# Mutating a minibinder against a bacterial DUF3168 domain-containing protein

The target is a DUF3168 domain-containing protein from bacteria.

Target sequence: MKEPNQAIYDELFKTSLALKFDTYPYLPPDVSYPFVYFGEQFGNPLEVKSNVLAGKSRLSIHLYDEHDDRRALTDMSQKLVNEAKKLRQADIYSVGYVSSSTRTLLDNSSAQTLWHIVIEIEFEYLGGC

Starting binder sequence: HHKHLSEKELKKLIKLARDAGTDLLYAMYLAQQLGSKAKKEVKKILKKAKKVINKVKKKAKGVKSAKLERVLRHADKHAKQVKKIIKAMPDN

Backbone model:
């Protein structure tokens, strides 16, 4: 059985690939745009019963695209959030969407101007032993 | 006959190559999750993706596009990674 945060991470990673998004668990050094990077994850376990795993998990998902394609990137972010809202199971855990927030940033710090979207998604989970 | 591709035709080739590269990332995911149980499916994905990549390369012969070249290079890299994974898998 998977650790609960890993179970949620894996299901969303799989979902992003199923949407045909180039999805990475790291920032790739040489990229084709657009791409999705699964970033930081925070787990807050809650005490429920001695033999039940319960808690909350928050995952940061990063999307990048070239400067002339903002609408396509925001459409990608919406598709990911919509799929996250449908997630009900990850490994042995029952999963529920709690909330999300999205930031859209224009990054001029490199030789190429990029759109950068950060999605924060929070889930609750219950199950295991 | 090496012809200049229209913008629409070039965009279509870029999408085909990108999707093939993404399918190869999915094959790597399957191998990670299922190990040797995935070997047959991973081989199937690799074969299909390589056919698409080769088809795009043929249609794009003599075409200058930095975006298409980058997408094809990444797809080739992913195909090589999948091939290495298959070689490392036990036969089951």
């Amino acid at each position: 059985m998977k650790e609960p945060n890993q179970a949620i991470y894996d299901e969303l990673f799989k979902t992003s690939l199923a949407l045909k998004f180039d999805t990475y668990p790291y920032l790739p050094p040489d990229v084709s745009y657009p791409f999705v990077y699964f970033g930081e994850q925070f787990g807050n376990p809650l005490e429920v019963k001695s033999n039940v795993l319960a808690g909350k998990s928050r995952l940061s998902i990063h999307l990048y695209d070239e400067h002339d394609d903002r609408r396509a990137l925001t459409d990608m972010s919406q598709k990911l959030v919509n799929e996250a809202k449908k997630l009900r199971q990850a490994d042995i855990y029952s999963v529920g969407y709690v909330s999300s927030s999205t930031r859209t940033l224009l990054d001029n710090s490199s030789a190429q101007t990029l759109w950068h979207i950060v999605i924060e998604i929070e889930f609750e989970y219950l199950g295991g032993c | 006959h090496h012809k200049h591709l229209s913008e629409k035709e070039l965009k279509k080739l870029i999408k085909l190559a990108r999707d093939a590269g993404t399918d190869l990332l999915y094959a790597m995911y399957l191998a990670q999750q299922l190990g040797s149980k995935a070997k047959k499916e991973v081989k199937k994905i690799l074969k299909k993706a390589k056919k698409v990549i080769n088809k795009v390369k043929k249609k794009a012969k003599g075409v200058k596009s930095a975006k298409l070249e980058r997408v094809l290079r990444h797809a080739d890299k992913h195909a090589k990674q999948v091939k290495k994974i298959i070689k490392a898998m036990p036969d089951n």

Every structure and outcome here is computed by a predictive model, and no binding has been measured.

## Trial 1: Lys67 to Ile

Changing the binder's Lys67 to Ile is predicted to destabilize the complex relative to the baseline, the best design so far, which here is the starting sequence. Lys67, on helix 3, forms a salt bridge with Glu66 on a target strand. Ile has no charge to offer that carboxylate, which may be why the variant cannot be placed reliably on the target. The baseline keeps Lys67.

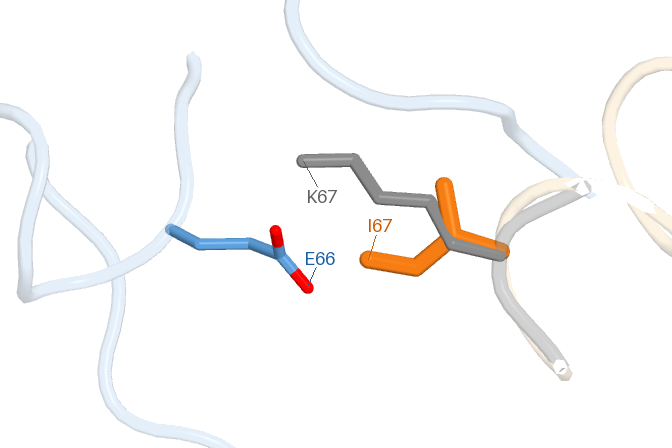
Lys67 to Ile overlaid on the baseline pose near target Glu66, with the old side chain gray, the new one orange and target residues blue. In every panel, a dashed line is a polar contact in that particular model; the discussion ignores those that don't recur across predictions.

## Trial 2: Asp23 to Ile and Arg73 to Lys

Together, Asp23 to Ile and Arg73 to Lys are expected to hurt. In the baseline, Asp23 on helix 1 pairs with target Lys20, and Arg73 on helix 3 pairs with target Asp30. Ile removes a charge, while Lys keeps one on a shorter side chain. The variant's binding mode is uncertain and the effects cannot be separated. Neither mutation is kept.

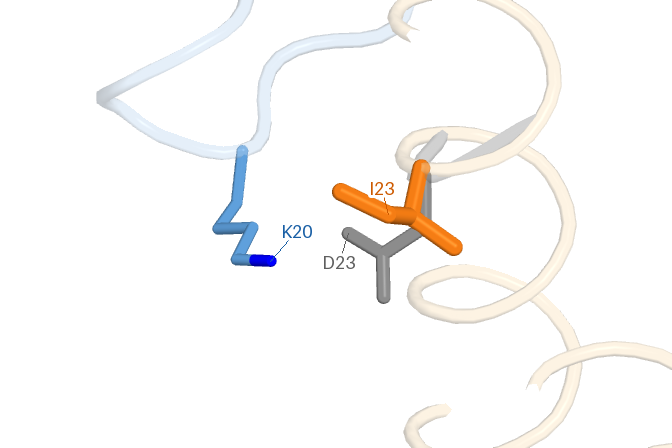
Asp23 to Ile overlaid on the baseline pose, beside target Lys20.

## Trial 3: Gln33 to Ile

With Gln33 changed to Ile, the design ranks worse. The Gln amide on helix 1 hydrogen bonds to target Lys2, which a hydrocarbon side chain cannot do. No dependable pose emerges, so the need for a polar group here is an inference. Gln33 stays.

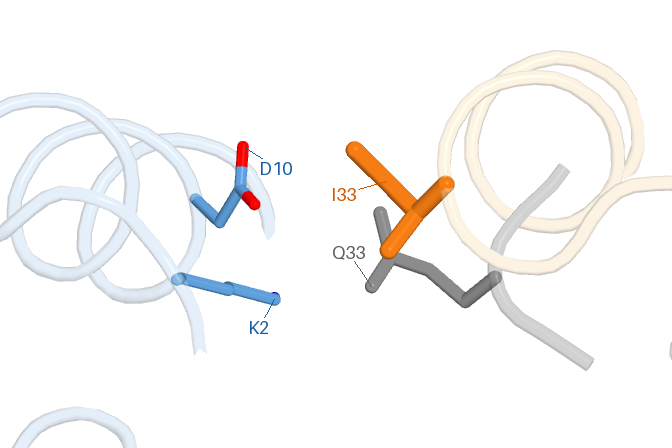
Gln33 to Ile, with target Lys2 and Asp10.

## Trial 4: Tyr26 to Met

Tyr26 to Met is predicted to stabilize the complex substantially. Tyr26, on helix 1, rests against Leu17 on a target helix, whereas Met reaches both Leu17 and Ala18. Binder Tyr29 also gains a hydrogen bond to the backbone of target Asp10. A flexible, nonpolar side chain probably fits this small aliphatic patch better than a rigid ring does. This variant becomes the baseline.

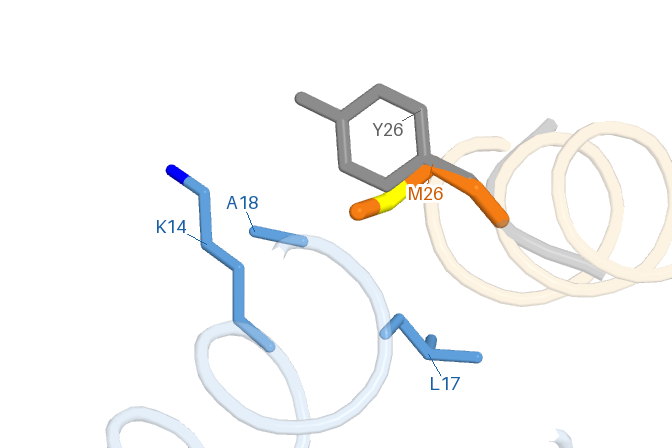
Tyr26 to Met, with target Lys14, Leu17 and Ala18.

## Trial 5: Leu25 to Asn and Arg73 to Lys

The combination of Leu25 to Asn and Arg73 to Lys ranks far worse. Leu25, on helix 1, lies against target Leu17, Asp22 and Tyr24. Asn still touches Leu17 and hydrogen bonds to Asp22 and the Thr23 backbone, but leaves Tyr24. Lys73 does not maintain the salt bridge to target Asp30.

Binder His74 gains a hydrogen bond to target Tyr24, while binder Thr22 loses target Phe21 and Asp22, and Met26 loses target Ala18. The new polar contacts apparently do not repay these losses, though either mutation could be responsible. Both are dropped.

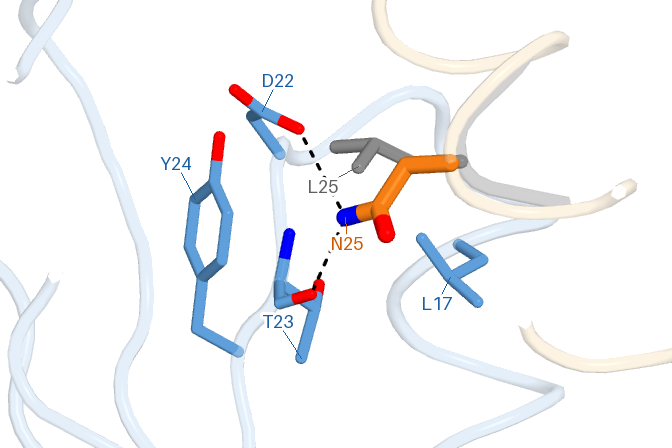
Leu25 to Asn, with target Leu17, Asp22, Thr23 and Tyr24.

## Trial 6: Arg18 to Trp

Replacing Arg18 with Trp is expected to hurt badly. From helix 1, Arg18 hydrogen bonds to target Ser32 and the Tyr33 backbone and leans on Pro34. A bulky, neutral indole is unlikely to reproduce the reach and hydrogen bonding of Arg along this loop, although the variant's pose is too uncertain to confirm that. Arg18 is retained.

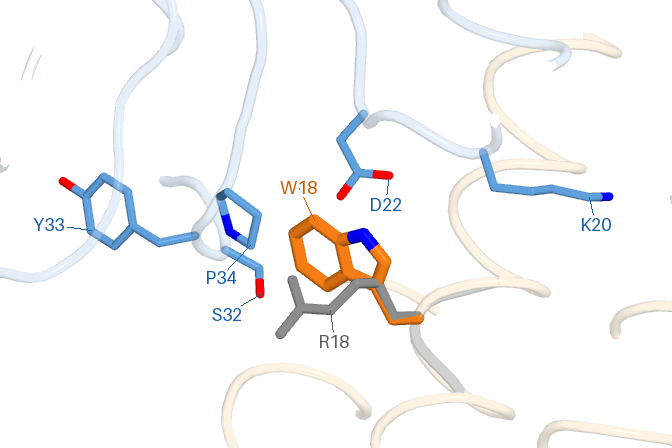
Arg18 to Trp overlaid on the baseline pose, with target Lys20, Asp22, Ser32, Tyr33 and Pro34.

## Trial 7: Asp19 to Glu and Lys77 to Tyr

Asp19 to Glu with Lys77 to Tyr leaves the ranking about the same. On helix 1, Asp19 only grazes target Lys20, and the longer Glu settles against it. On helix 3, Lys77 brushes target Asp30, while Tyr finds no lasting partner. Binder Arg18 shifts a hydrogen bond from the backbone of target Tyr33 to that of Lys20. These changes may be minor or may cancel, and the baseline is unchanged.

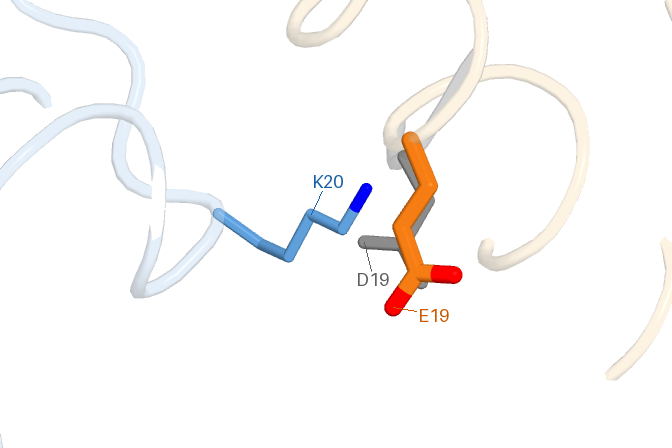
Asp19 to Glu, beside target Lys20.

## Trial 8: Thr22 to Ser and Leu25 to Tyr

Thr22 to Ser and Leu25 to Tyr are together predicted to destabilize the complex severely. Binder Thr22, on helix 1, fits against target Leu17, Lys20 and Phe21 and hydrogen bonds to Asp22. Ser keeps the hydroxyl but lacks the methyl group, and Tyr puts a large ring where Leu25 meets target Leu17, Asp22 and Tyr24. Lost packing or crowding could each explain why no reliable pose is found. The pair is discarded.

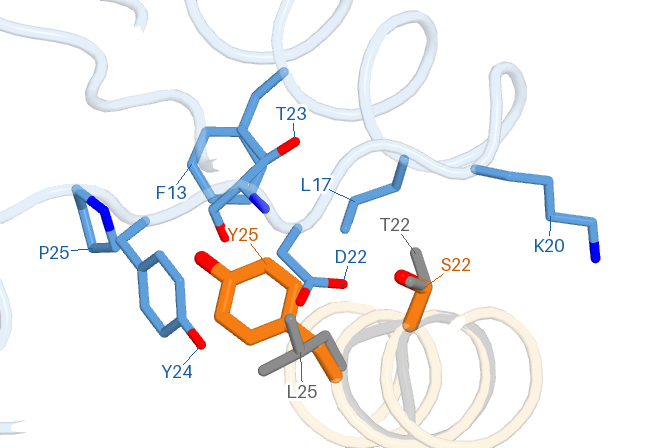
Leu25 to Tyr and Thr22 to Ser overlaid on the baseline pose, with target Phe13, Leu17, Lys20, Asp22, Thr23, Tyr24 and Pro25.

## Trial 9: Tyr29 to Trp

Tyr29 to Trp is expected to help. Tyr29, on helix 1, covers target Phe13, Lys14 and Leu17 and hydrogen bonds to the Asp10 backbone. Trp gives up that bond and lies across all of these residues, Asp10 included. The design improves even though binder Arg70 loses a salt bridge to target Glu66, suggesting that nonpolar coverage of this helix matters more than the hydroxyl. Trp29 enters the baseline.

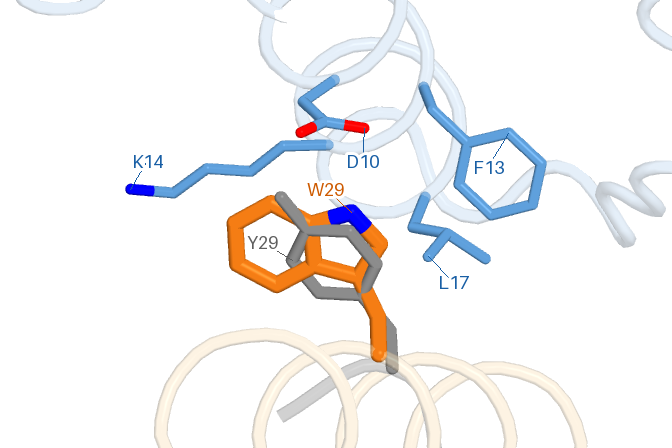
Tyr29 to Trp, with target Asp10, Phe13, Lys14 and Leu17.

## Trial 10: Asp23 to Glu

Lengthening Asp23 to Glu makes the design rank far worse. The salt bridge to target Lys20 survives, and binder Arg70 gains contact with target Ser32. However, binder Asp19 loses target Lys20, and Gln33 loses a hydrogen bond to target Asp10. The extra methylene may shift how helix 1 sits, but the contacts do not fully explain so large a drop. Asp23 remains.

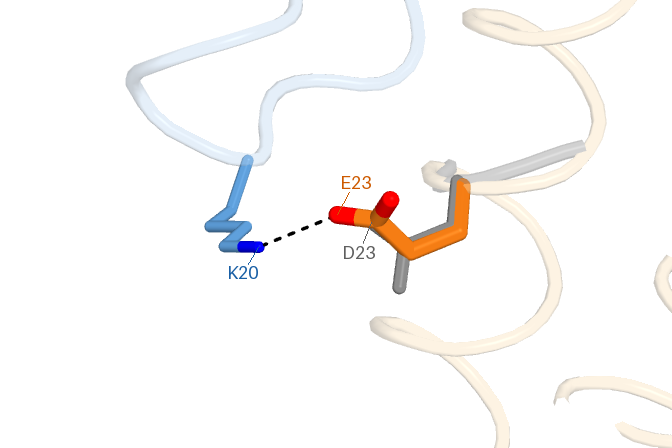
Asp23 to Glu, beside target Lys20.

## Trial 11: His78 to Met

His78 to Met is predicted to destabilize the complex strongly. His78, on helix 3, both touches and hydrogen bonds to target Tyr24, whereas Met makes no persistent contact. Binder His74 takes up a hydrogen bond to Tyr24 but loses its packing against target Asp30 and its bond to the Ser32 backbone. Binder Lys77 gains a salt bridge to Asp30, and Trp29 loses target Asp10. Position 78 seems to need a polar group that can engage Tyr24, and Met is not adopted.

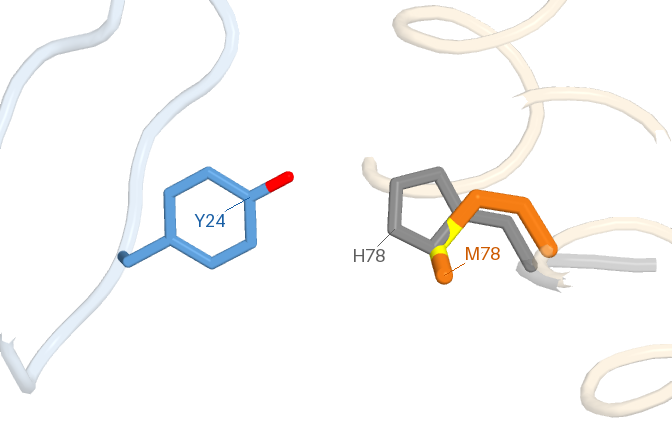
His78 to Met, beside target Tyr24.

## Trial 12: Arg18 to Lys and Lys77 to Phe

Introducing Arg18 to Lys alongside Lys77 to Phe is expected to hurt. In this baseline, Arg18 forms a salt bridge with target Asp22, hydrogen bonds to the Tyr33 backbone and touches Pro34. Lys preserves only the salt bridge, and binder Thr22 loses target Phe21. Neither Lys nor Phe at position 77 holds a target contact. Charge alone may be insufficient at position 18, though this pair does not isolate the cause. The baseline stands.

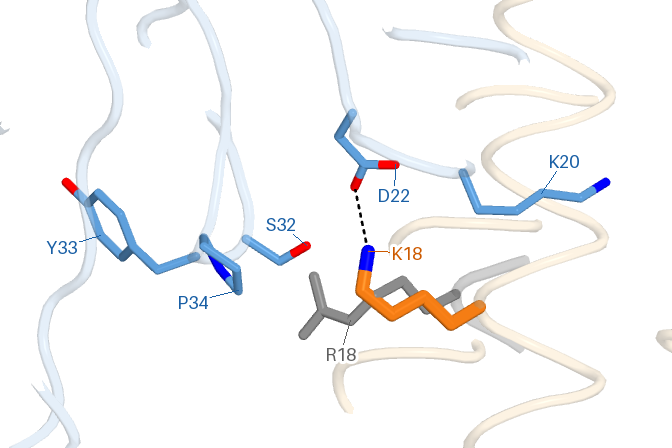
Arg18 to Lys, with target Lys20, Asp22, Ser32, Tyr33 and Pro34.

## Trial 13: Asp23 to Pro and Lys77 to Arg

A variant with Asp23 to Pro and Lys77 to Arg ranks far worse. Arg77 adds a salt bridge to target Asp30, and binder His74 gains a hydrogen bond to that residue's backbone. Pro23 loses the salt bridge to target Lys20, while binder Asp19 and Thr22 lose target Lys20 and Phe21, respectively. Proline lacks a backbone amide hydrogen and tends to distort helices, making it the likelier cause, but neither mutation is carried forward.

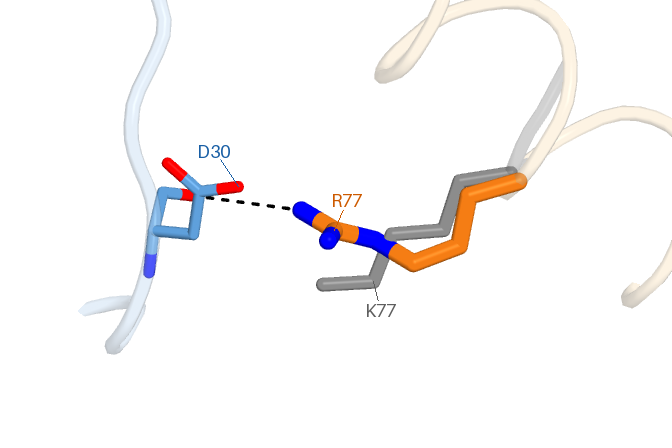
Lys77 to Arg, beside target Asp30.

## Trial 14: Asp19 to Ser and Asp23 to Glu

Asp19 to Ser plus Asp23 to Glu is expected to hurt considerably. Glu23 again pairs with target Lys20, but the small, neutral Ser19 no longer reaches it. Packing loosens along helix 1, as binder Thr22, Leu25 and Met26 lose target Phe21, Leu17 and Ala18, respectively. Glu23 alone already carries a large penalty, so the effect of Ser19 is unclear. Both Asp residues stay.

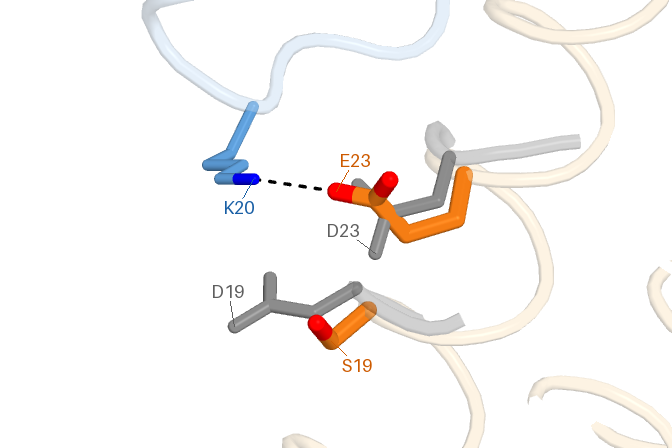
Asp23 to Glu and Asp19 to Ser, around target Lys20.

## Trial 15: Leu25 to Met and Trp29 to Phe

Leu25 to Met combined with Trp29 to Phe is predicted to stabilize the complex. Met25 keeps target Asp22 and Tyr24 and exchanges Leu17 for Thr23. Phe29 covers target Asp10, Phe13, Lys14 and Leu17, as Trp does, with a smaller ring. Binder Arg70 gains contact with target Ser32, and His78 loses its hydrogen bond to target Tyr24. The new side chains, a helical turn apart, may fit the surface better together, but credit cannot be divided. Both join the baseline.

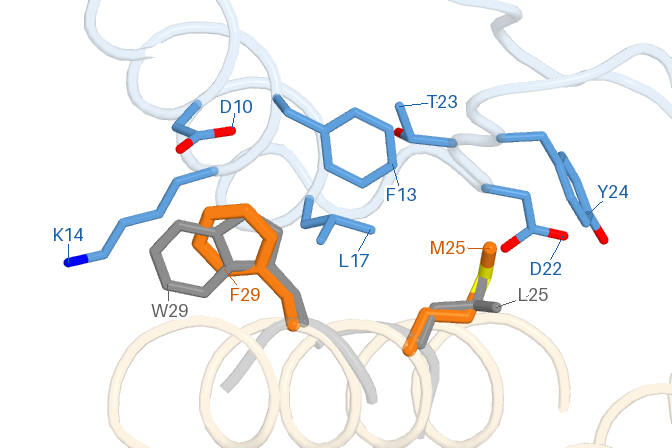
Trp29 to Phe and Leu25 to Met, with target Asp10, Phe13, Lys14, Leu17, Asp22, Thr23 and Tyr24.

## Trial 16: Asp19 to Lys and Met26 to Arg

Making Asp19 to Lys and Met26 to Arg together is predicted to destabilize the complex sharply. Asp19 sits against target Lys20, and Met26 now touches target Lys14, Leu17 and Ala18. Each mutation brings a positive charge toward a target lysine, and Arg also replaces a nonpolar contact. Repulsion is plausible, but the variant lacks a trustworthy pose in which to check it. Neither mutation is kept.

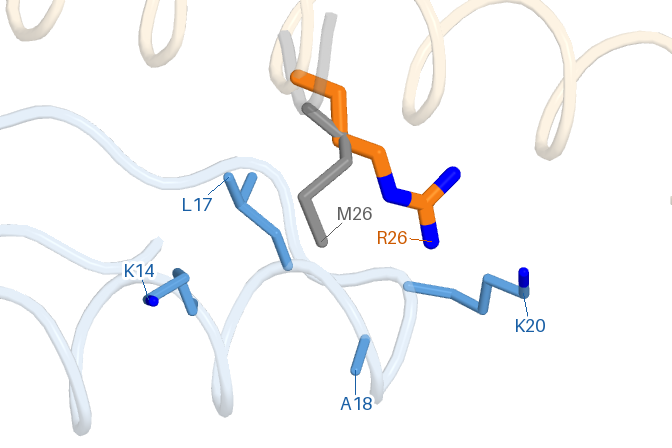
Met26 to Arg, with target Lys14, Leu17, Ala18 and Lys20.

## Trial 17: Lys44 to Ala and His78 to Arg

With Lys44 to Ala and His78 to Arg, the design ranks better. His78 is by now only in glancing contact with target Tyr24. The longer Arg hydrogen bonds to Tyr24 and forms a salt bridge with target Asp22. A hydrogen bond to target Ser32 also passes from binder Arg18 to His74. Position 44, on helix 2, has no stable target contact as Lys or Ala, so Arg78 is the likelier source of the gain, although it is not tested alone. Both are carried forward.

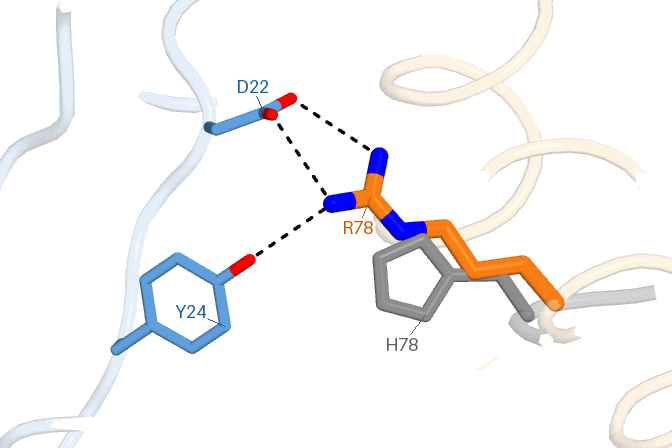
His78 to Arg, with target Asp22 and Tyr24.

## The final design

The best design overall is the trial 17 variant, which ranks far better than the start and has a confidently predicted interface. It carries Leu25 to Met, Tyr26 to Met, Tyr29 to Phe, Lys44 to Ala and His78 to Arg.

Final binder sequence: HHKHLSEKELKKLIKLARDAGTDLMMAMFLAQQLGSKAKKEVKAILKKAKKVINKVKKKAKGVKSAKLERVLRHADKRAKQVKKIIKAMPDN

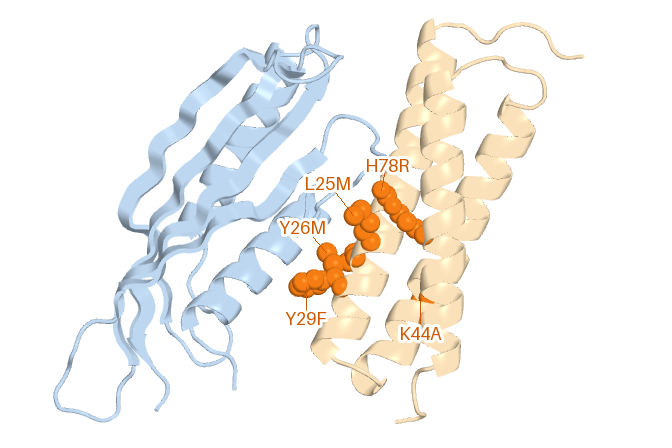
The final complex, with the target pale blue, the binder pale orange and side chains that differ from the start as orange spheres.

## What this target wants from a binder

The predictions favor nonpolar packing from binder helix 1 against the target helix bearing Phe13, Lys14, Leu17 and Ala18 and the loop after it. That means a flexible Met at position 26, an aromatic at 29 and a nonpolar chain at 25, with Met25 and Phe29 the best pairing tried.

Around this core, they favor specific polar side chains. On helix 1, Asp23 pairs with target Lys20, with Asp19 alongside. Thr22 combines packing with a hydrogen bond to target Asp22, Arg18 links Asp22 to the Tyr33 and Pro34 backbone, and Gln33 bonds to target Lys2 and Asp10. On helix 3, Arg70, Arg73 and His74 engage the target loop from Asp30 to Ser32, while Arg78 reaches target Asp22 and Tyr24.

The predictions disfavor hydrophobic replacements at binder positions 18, 33, 67 and 78, and even the conservative Glu at 23. On the weaker evidence of paired mutations, they also disfavor proline within helix 1, Asn or Tyr at 25, and positive charges facing target Lys14 and Lys20. A new salt bridge or hydrogen bond is not expected to help if the packing around it is lost.